A tryptophan on one helix of YybR, a putative bacterial HTH-type transcriptional regulator, lies at the heart of the site addressed by this antibody Fv.

Target sequence: MTETKTDLKIPRPGTPVRGSKSGQPIMVLFDLIGRRWSMGILWNLSDGNRTFRDLQDRCGSASPSVLNTRLKELRAAGLIYNAEKGYALTEDGQQLFERLEPLGDWAAGWVEKLQ

Starting design: VH: QVQLVQSGAEVKKPGASVKVSCKASGYSAWFVDYNWVRQAPRQGLEWMGMIPVVDGYARYAQKFKDRVTMTRDTSTSTVYMELSSLRSEDTAVYYCARVRLGGKRPPENYWGQGTLVTVSS VL: DIVMTQTPLSLSVTPGQPASISCRSSESLDLENGRNALYWYLHKPGQPPQLLIYLASNRYSGVPDRFSGSGSGTDFTLKISRVEAEDVGVYYCMQGYKPPNTFGGGTKVEIK

Predicted complex (target, then binder):
């Protein structure tokens, strides 16, 4: 079952996004992953599959509606998929997470220097 | 080399509250969570809740849900656990732990030294 | 909540002999990539808990190779090939599959 592109509010190359009127690839990515809960979902799927209920339990107080929207967005972007045992990272999702992990560590240290 | 340093031991009366702090130093990380685990005398380890760094929203064990609040101050790299309406059964050593699960990197598992909270009349 | 059941409750072991601890969960801890969200801790008196094994079978940094973990689904085992005096303490399994992250009841390991 596939969702139509026109029903999803995900950033696309060549369309305006936050920080890029032309929709440059890196800014498209930042707009997508900068949405609330998106990073938390990627993190909670980094060690294996999680059902919707498991993600709900792990993602704090996200409403079912918001969580479902985030999952649809990440799925439409090809970063996650829904498998028999729940949601999982695609190969692209895994590669993205592996790049985000050290970037997040750097940013945490960088912010401490800004005190 | 991460260190977690907790606030000192406390003695409380039944009905009071206690707030234990846990200050992190060393390597900073984003994809980690802070957990609170306690051990009462002659009992096992008991998970109380956690607060992930990535989203800042605490999750609590059902047993403690109505009495515990966990918070994080990003400017000081300090997490707090406050337990209210204390009972004698809450006498325990309270531990904070920083945990990284997932990803290619080895897990992080750092524990504070523990904080003894004694509840006695 | 996922219930974690450990056996035995205690072990008295002659130094140099093997020990084996079992942990059973009330729900599967299986993750899609063949990993299982099962962790083994050692808690020694006066110290915080120490992680020994993560994801059922991986030794944590600095843990001696005499410790090994195995199992999948609902059944897990921690083995110590040769127990040493420093291995005395209470061993716990913990599930990291979903909150609340429940612990087993513990297994006390002592030297005869």

All structures and binding effects described here are computed, and none is measured in a laboratory. Numbering is sequential along each chain. Antibody residues are marked VH or VL, and unmarked residues belong to the target.

In the starting complex, that tryptophan, Trp43, meets VH Phe31, VH Asp33 and VH Val54. A second target helix presents Glu98, Glu101 and Asp105 to the basic residues of CDR-H3. VH Tyr57 lies against the loop residues Arg36, Trp37 and Gly60, while CDR-L1 reaches Gly48, Asn49 and Lys85. Each variant is made from, and compared with, the working design, meaning the best so far.

VH R100N + VL Y97L gives a worse predicted binder. In CDR-H3, VH Arg100 forms salt bridges with Glu101 and Asp105, whereas VL Tyr97 in CDR-L3 only grazes Arg50 and Asp54. The variant cannot be placed reliably on the target. Loss of the positive charge is a likely cause, but the two mutations are not tested separately.

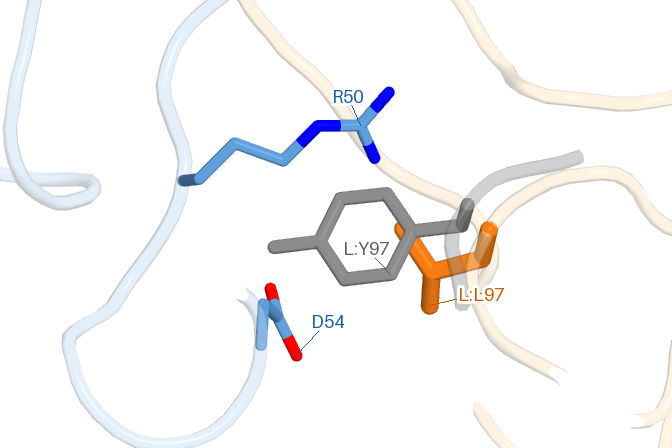
VL Y97L near Arg50 and Asp54, with the old side chain in gray, the new one in orange and target residues in blue. The close-ups each come from a single predicted structure, whose polar contacts are dashed; only those that persist from model to model count as bonds in the text.

In predicted binding, the VH R105Y variant is about unchanged. The CDR-H3 arginine rests against Glu101 and pairs with Asp105, while the tyrosine makes only marginal contact with Glu101. This salt bridge appears dispensable, perhaps because VH Arg100 also engages Asp105. The mutation is not kept.

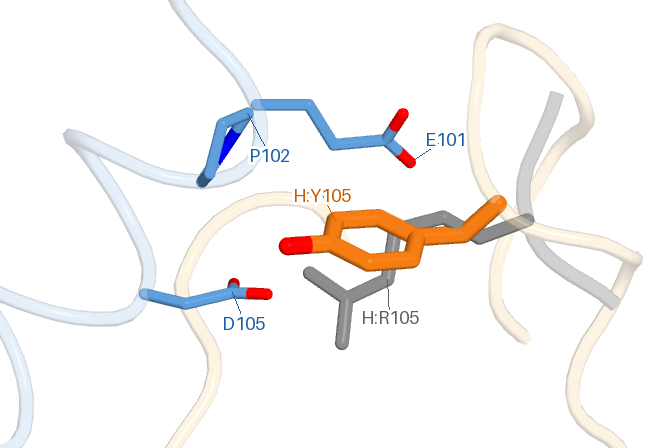
VH R105Y beside Glu101, Pro102 and Asp105.

When VH Y57P is introduced into the working design, modelled binding weakens. The CDR-H2 tyrosine hydrogen-bonds to Arg36 and covers Trp37 and Gly60, and no dependable complex emerges with proline in its place. Proline has neither the aromatic ring nor the hydroxyl, and it may also distort the backbone.

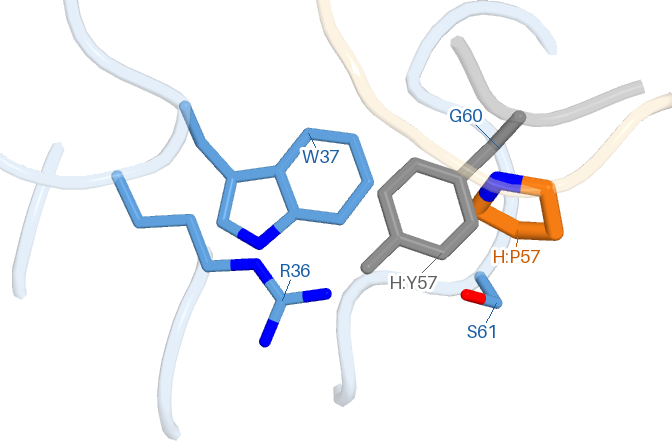
VH Y57P laid onto the earlier design's pose, with Arg36, Trp37, Gly60 and Ser61.

Introduced into this binder, VL Y97D is a neutral change for computed binding. Where the tyrosine skims Arg50 and Asp54, the aspartate forms a salt bridge with Arg50, and its backbone hydrogen-bonds to Arg50 and Arg58. However, VH Val54 loses contact with Gly40 and VL Leu31 with Gly48, which may offset these gains. The tyrosine stays.

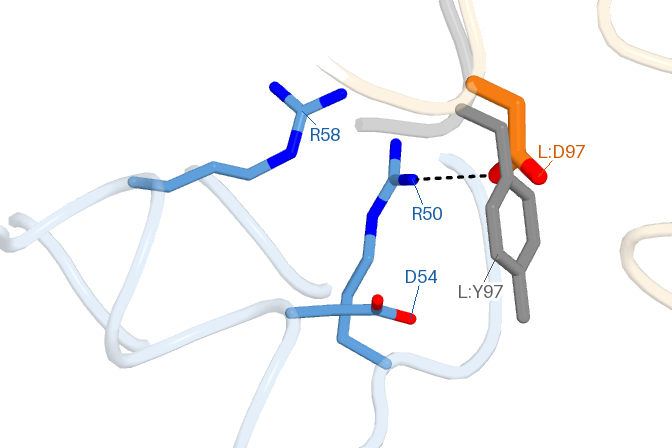
VL Y97D among Arg50, Asp54 and Arg58.

Relative to the working design, VH F31G is expected to bind worse. This CDR-H1 phenylalanine spans two target helices, touching Trp43 on one and Phe97, Leu100 and Glu101 on the other. The variant's placement is uncertain, but removing the ring presumably leaves this largely hydrophobic pocket empty.

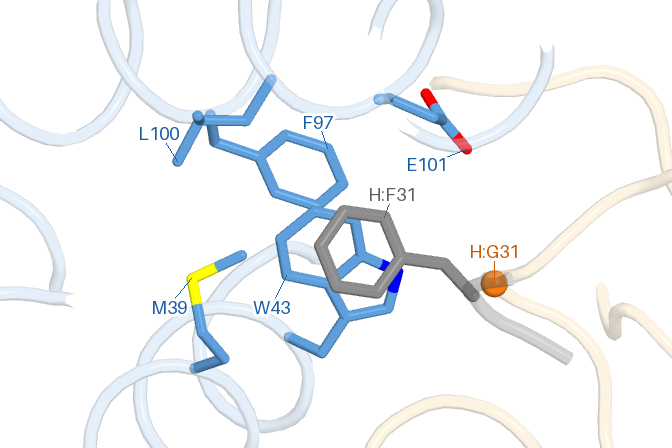
VH F31G with Met39, Trp43, Phe97, Leu100 and Glu101.

With VH S28V in place, the antibody is predicted to bind less well. The serine, also in CDR-H1, sits against Ala108 and hydrogen-bonds to Glu112. Valine yields no trustworthy model of the complex. Its branched, nonpolar side chain cannot donate that bond and may fit poorly beside the carboxylate.

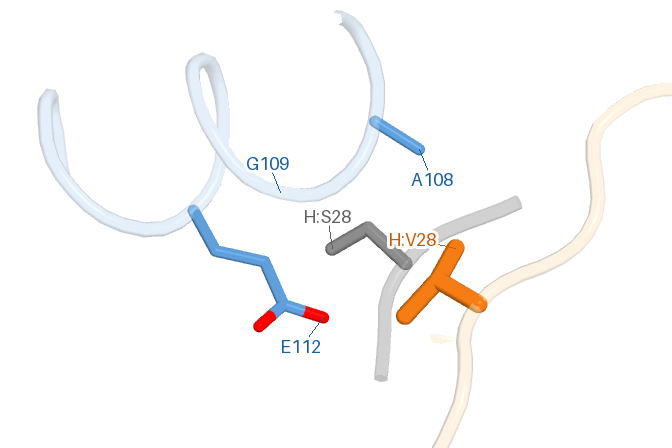
VH S28V next to Ala108, Gly109 and Glu112.

VH F31I + VH D55L makes a poorer binder in the prediction. The pair removes the ring from the Trp43 pocket and replaces a CDR-H2 aspartate that lies against Trp37. Neither new side chain can be located with confidence. Isoleucine may be a poor substitute for a flat ring, although either mutation could be responsible.

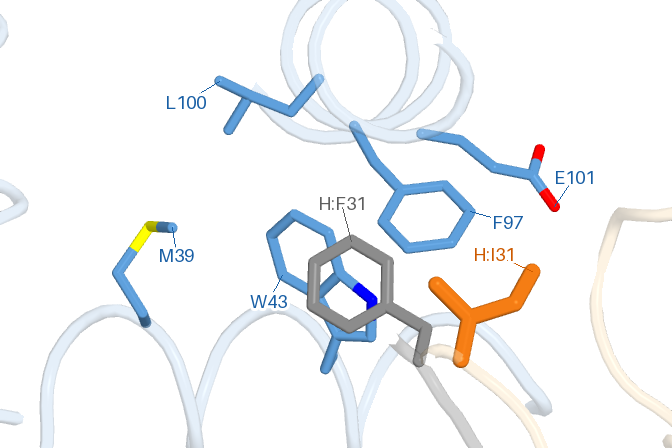
VH F31I with Met39, Trp43, Phe97, Leu100 and Glu101.

As far as computed binding goes, the VH R59Q variant is essentially unchanged. The CDR-H2 arginine hydrogen-bonds to the backbone of Gln56 and Asp57 and contacts Gly60, whereas the glutamine leans on Arg58. New backbone hydrogen bonds from VL Leu31 to Asn49 and from VL Tyr97 to Arg58 may compensate. The starting sequence remains the working design.

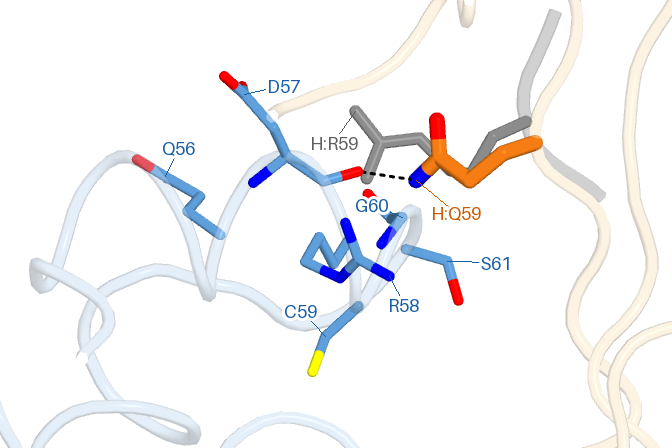
VH R59Q along the target segment from Gln56 to Ser61.

When VH L101K enters the working design, predicted binding improves greatly. The leucine in CDR-H3 scarcely reaches Asp47, but the lysine lies along Trp43 and Asp47 and hydrogen-bonds to Asn44. Elsewhere, the backbones of VH Phe31 and VL Tyr97 gain hydrogen bonds to Trp43 and Arg58, respectively. A long hydrocarbon stem with a charged tip seems to suit this mixed aromatic and polar surface, despite the like charges of Arg50 and Arg58 nearby. The mutation is carried forward.

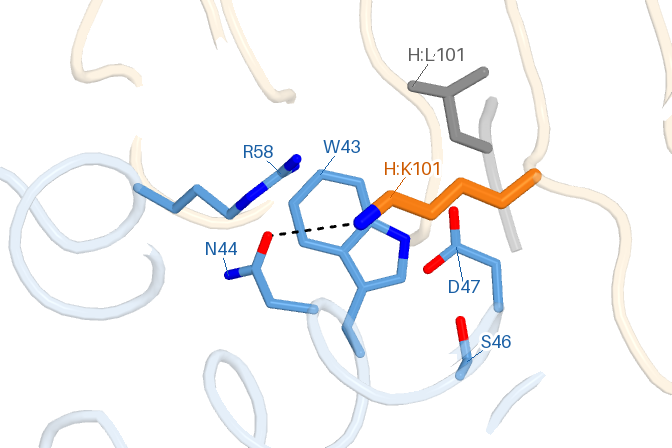
VH L101K with Trp43, Asn44, Ser46, Asp47 and Arg58.

In this new background, VH F31L is a large setback for modelled binding. Leucine still touches Trp43, Phe97 and Glu101, but the contact with Leu100 and the backbone hydrogen bond to Trp43 disappear, as does the bond from VL Tyr97 to Arg58. A new salt bridge between VH Lys101 and Asp47 does not rescue the design. Hydrophobicity alone appears insufficient in this pocket, which seems to need the size and shape of the ring.

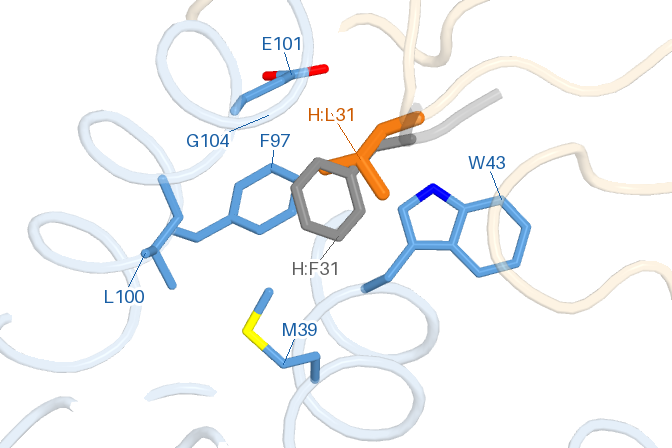
VH F31L with Met39, Trp43, Phe97, Leu100 and Glu101.

Compared with the working design, VL L31Y is expected to bind about the same. The CDR-L1 leucine contacts Gly48, and the tyrosine extends this to Asp47 and Arg50, with a hydrogen bond to the latter. Other VL residues also gain hydrogen bonds, while VH Ser75 loses contact with Gln115. The contacts do not explain the lack of benefit, and the leucine is retained.

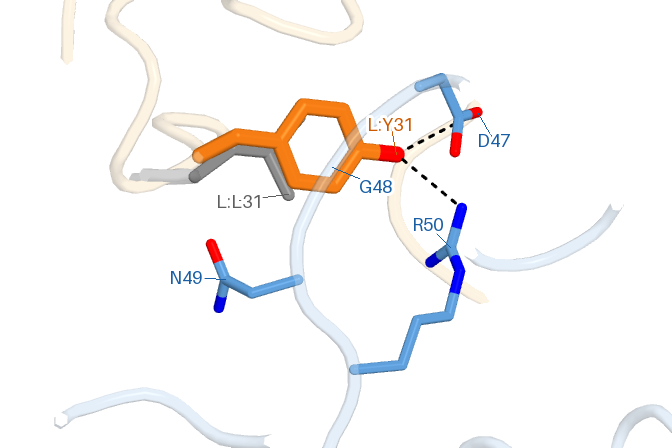
VL L31Y beside Asp47, Gly48, Asn49 and Arg50.

With VH R100Y + VL K98Q in place, the antibody is predicted to bind far worse. VH Arg100 bridges to Glu101 and Asp105, while VL Lys98 in CDR-L3 only brushes Asp54 and Arg58. The variant has no well-defined position on the target. Both designs lacking VH Arg100 fare poorly, which suggests that its charge matters, although each carries a second mutation.

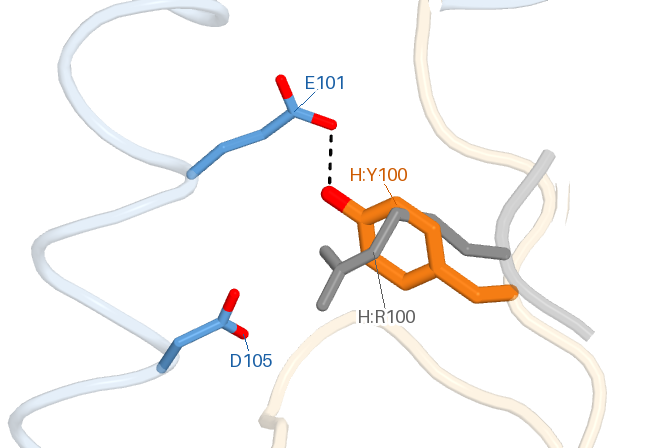
VH R100Y opposite Glu101 and Asp105.

VH S28G + VL L31G yields a worse computed binder. The serine's hydrogen bond to Glu112 and the leucine's contact with Gly48 are lost, and both glycines hardly touch the target. The backbone of VH Trp30 also loses its bond to Asp105. Reduced contact and more flexible loops could both contribute, and the effect cannot be assigned to one mutation.

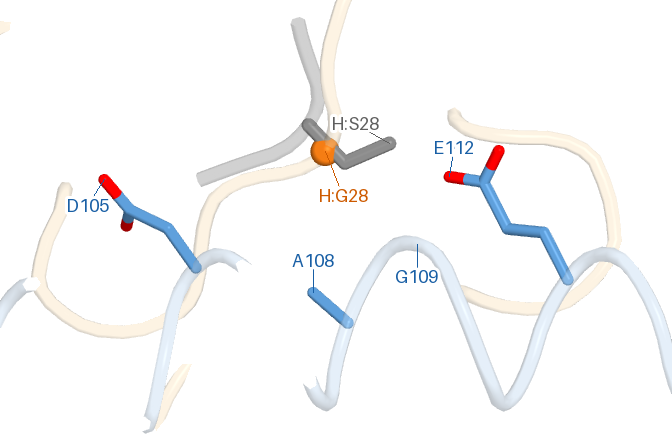
VH S28G near Asp105, Ala108, Gly109 and Glu112.

In predicted binding, the VL E32G variant is improved. The CDR-L1 glutamate rests against Asn49 and hydrogen-bonds to it through its own backbone, and glycine keeps only the hydrogen bond. Its neighbour VL Leu31 gains contact with Asp47 and a backbone-to-backbone bond with Asn49, suggesting that glycine lets the loop settle closer. Farther away, VH Phe31 reaches Met39 and VH Asp33 leaves Trp43. The mutation joins VH L101K in the working design.

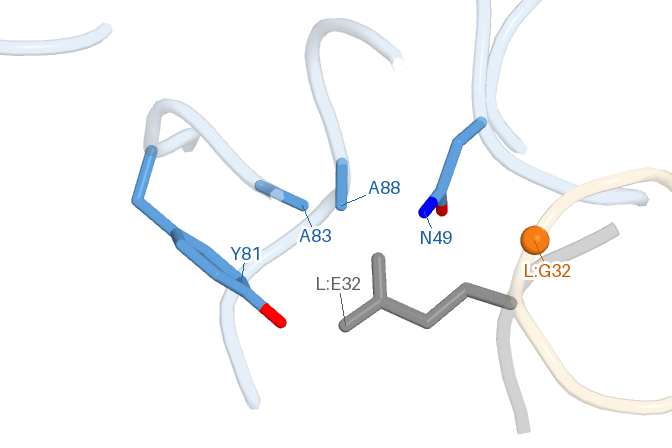
VL E32G with Asn49, Tyr81, Ala83 and Ala88.

When VL R35N is introduced, modelled binding is left essentially unchanged. The CDR-L1 arginine hydrogen-bonds to the backbone of Ser46 and Asp47, and the shorter asparagine keeps only the bond to Asp47. VL Gly32 loses its bond to Asn49, but VH Tyr57 gains contact with Ser61 and VH Lys101 is no longer close to Arg50. These shifts may cancel out, and this variant is not adopted.

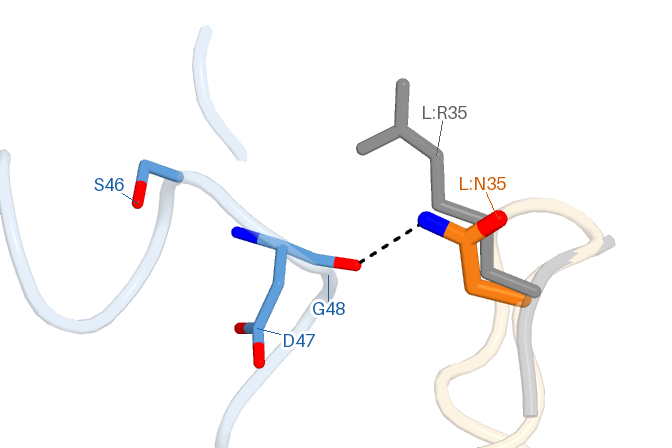
VL R35N beside Ser46, Asp47 and Gly48.

Introduced together, VL R35N + VL P99L are an improvement for predicted binding. The asparagine again keeps the bond to Asp47 and gives up the one to Ser46. In CDR-L3, the leucine lies against Arg58, which the proline only grazes in the working design. VH Asp33 also regains Trp43, and VH Tyr57 hydrogen-bonds to Arg36. Because VL R35N alone is neutral, the gain probably comes from the leucine's fuller nonpolar contact, alone or in concert with the asparagine. Both mutations are carried forward.

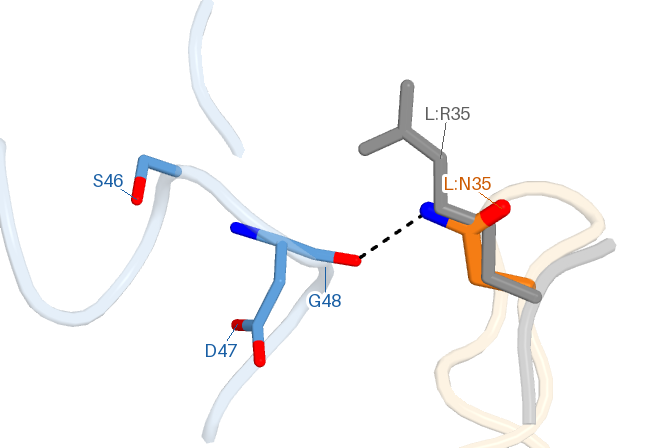
VL R35N, one mutation of the pair, with Ser46, Asp47 and Gly48.

Relative to the working design, VH S28H is expected to bind about equally well. Histidine preserves the serine's contact with Ala108 and its hydrogen bond to Glu112, and adds packing against Gly109 and Glu112. Meanwhile, VH Asp55 loses a bond to the backbone of Gly60. Taken with the valine and glycine variants, this suggests that hydrogen bonding matters more than size here. The serine is kept.

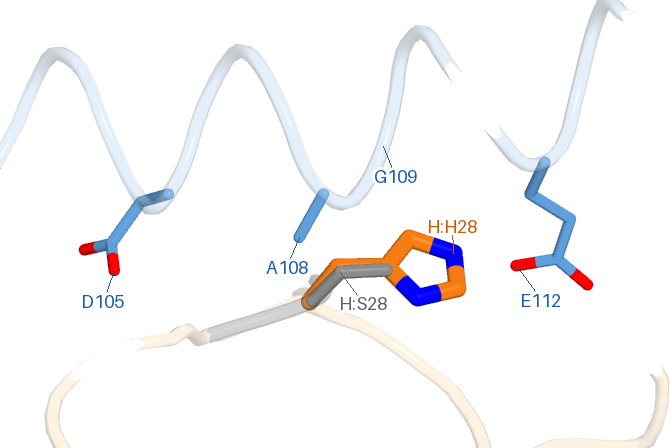
VH S28H near Asp105, Ala108, Gly109 and Glu112.

The best design overall carries VH L101K + VL E32G + VL R35N + VL P99L. It is predicted to bind far better than the starting design, and its interface is modelled with confidence.

Final design: VH: QVQLVQSGAEVKKPGASVKVSCKASGYSAWFVDYNWVRQAPRQGLEWMGMIPVVDGYARYAQKFKDRVTMTRDTSTSTVYMELSSLRSEDTAVYYCARVRKGGKRPPENYWGQGTLVTVSS VL: DIVMTQTPLSLSVTPGQPASISCRSSESLDLGNGNNALYWYLHKPGQPPQLLIYLASNRYSGVPDRFSGSGSGTDFTLKISRVEAEDVGVYYCMQGYKLPNTFGGGTKVEIK

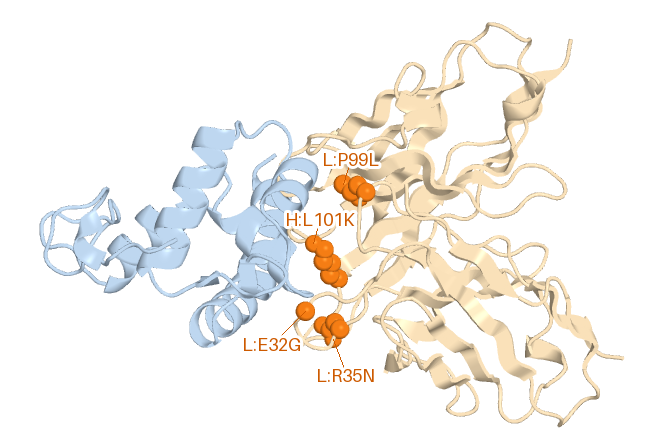
The whole final complex, with the target in pale blue, the antibody in pale orange and the side chains that differ from the start as orange spheres.

Against this target, the predictions favor an aromatic anchor flanked by polar and basic residues. Phenylalanine at VH 31 fills the pocket formed by Met39, Trp43, Phe97, Leu100 and Glu101, and lysine at VH 101 reaches Asn44 and Asp47. Arginine at VH 100 matches the acidic pair Glu101 and Asp105, although its importance is inferred from double mutants. Around this core, the models prefer tyrosine at VH 57 against Arg36 and Trp37, and a hydrogen-bond donor such as serine or histidine at VH 28 for Glu112. They also favor glycine at VL 32 beside Asn49, and leucine at VL 99 against Arg58, the latter tested only alongside VL Asn35.

The predictions argue against glycine or aliphatic residues at VH 31, proline at VH 57, valine at VH 28 and, more tentatively, an uncharged residue at VH 100. The arginines at VH 59, VH 105 and VL 35 each tolerate the replacement tried, while the extra polar contacts from tyrosine at VL 31 or aspartate at VL 97 bring no predicted gain.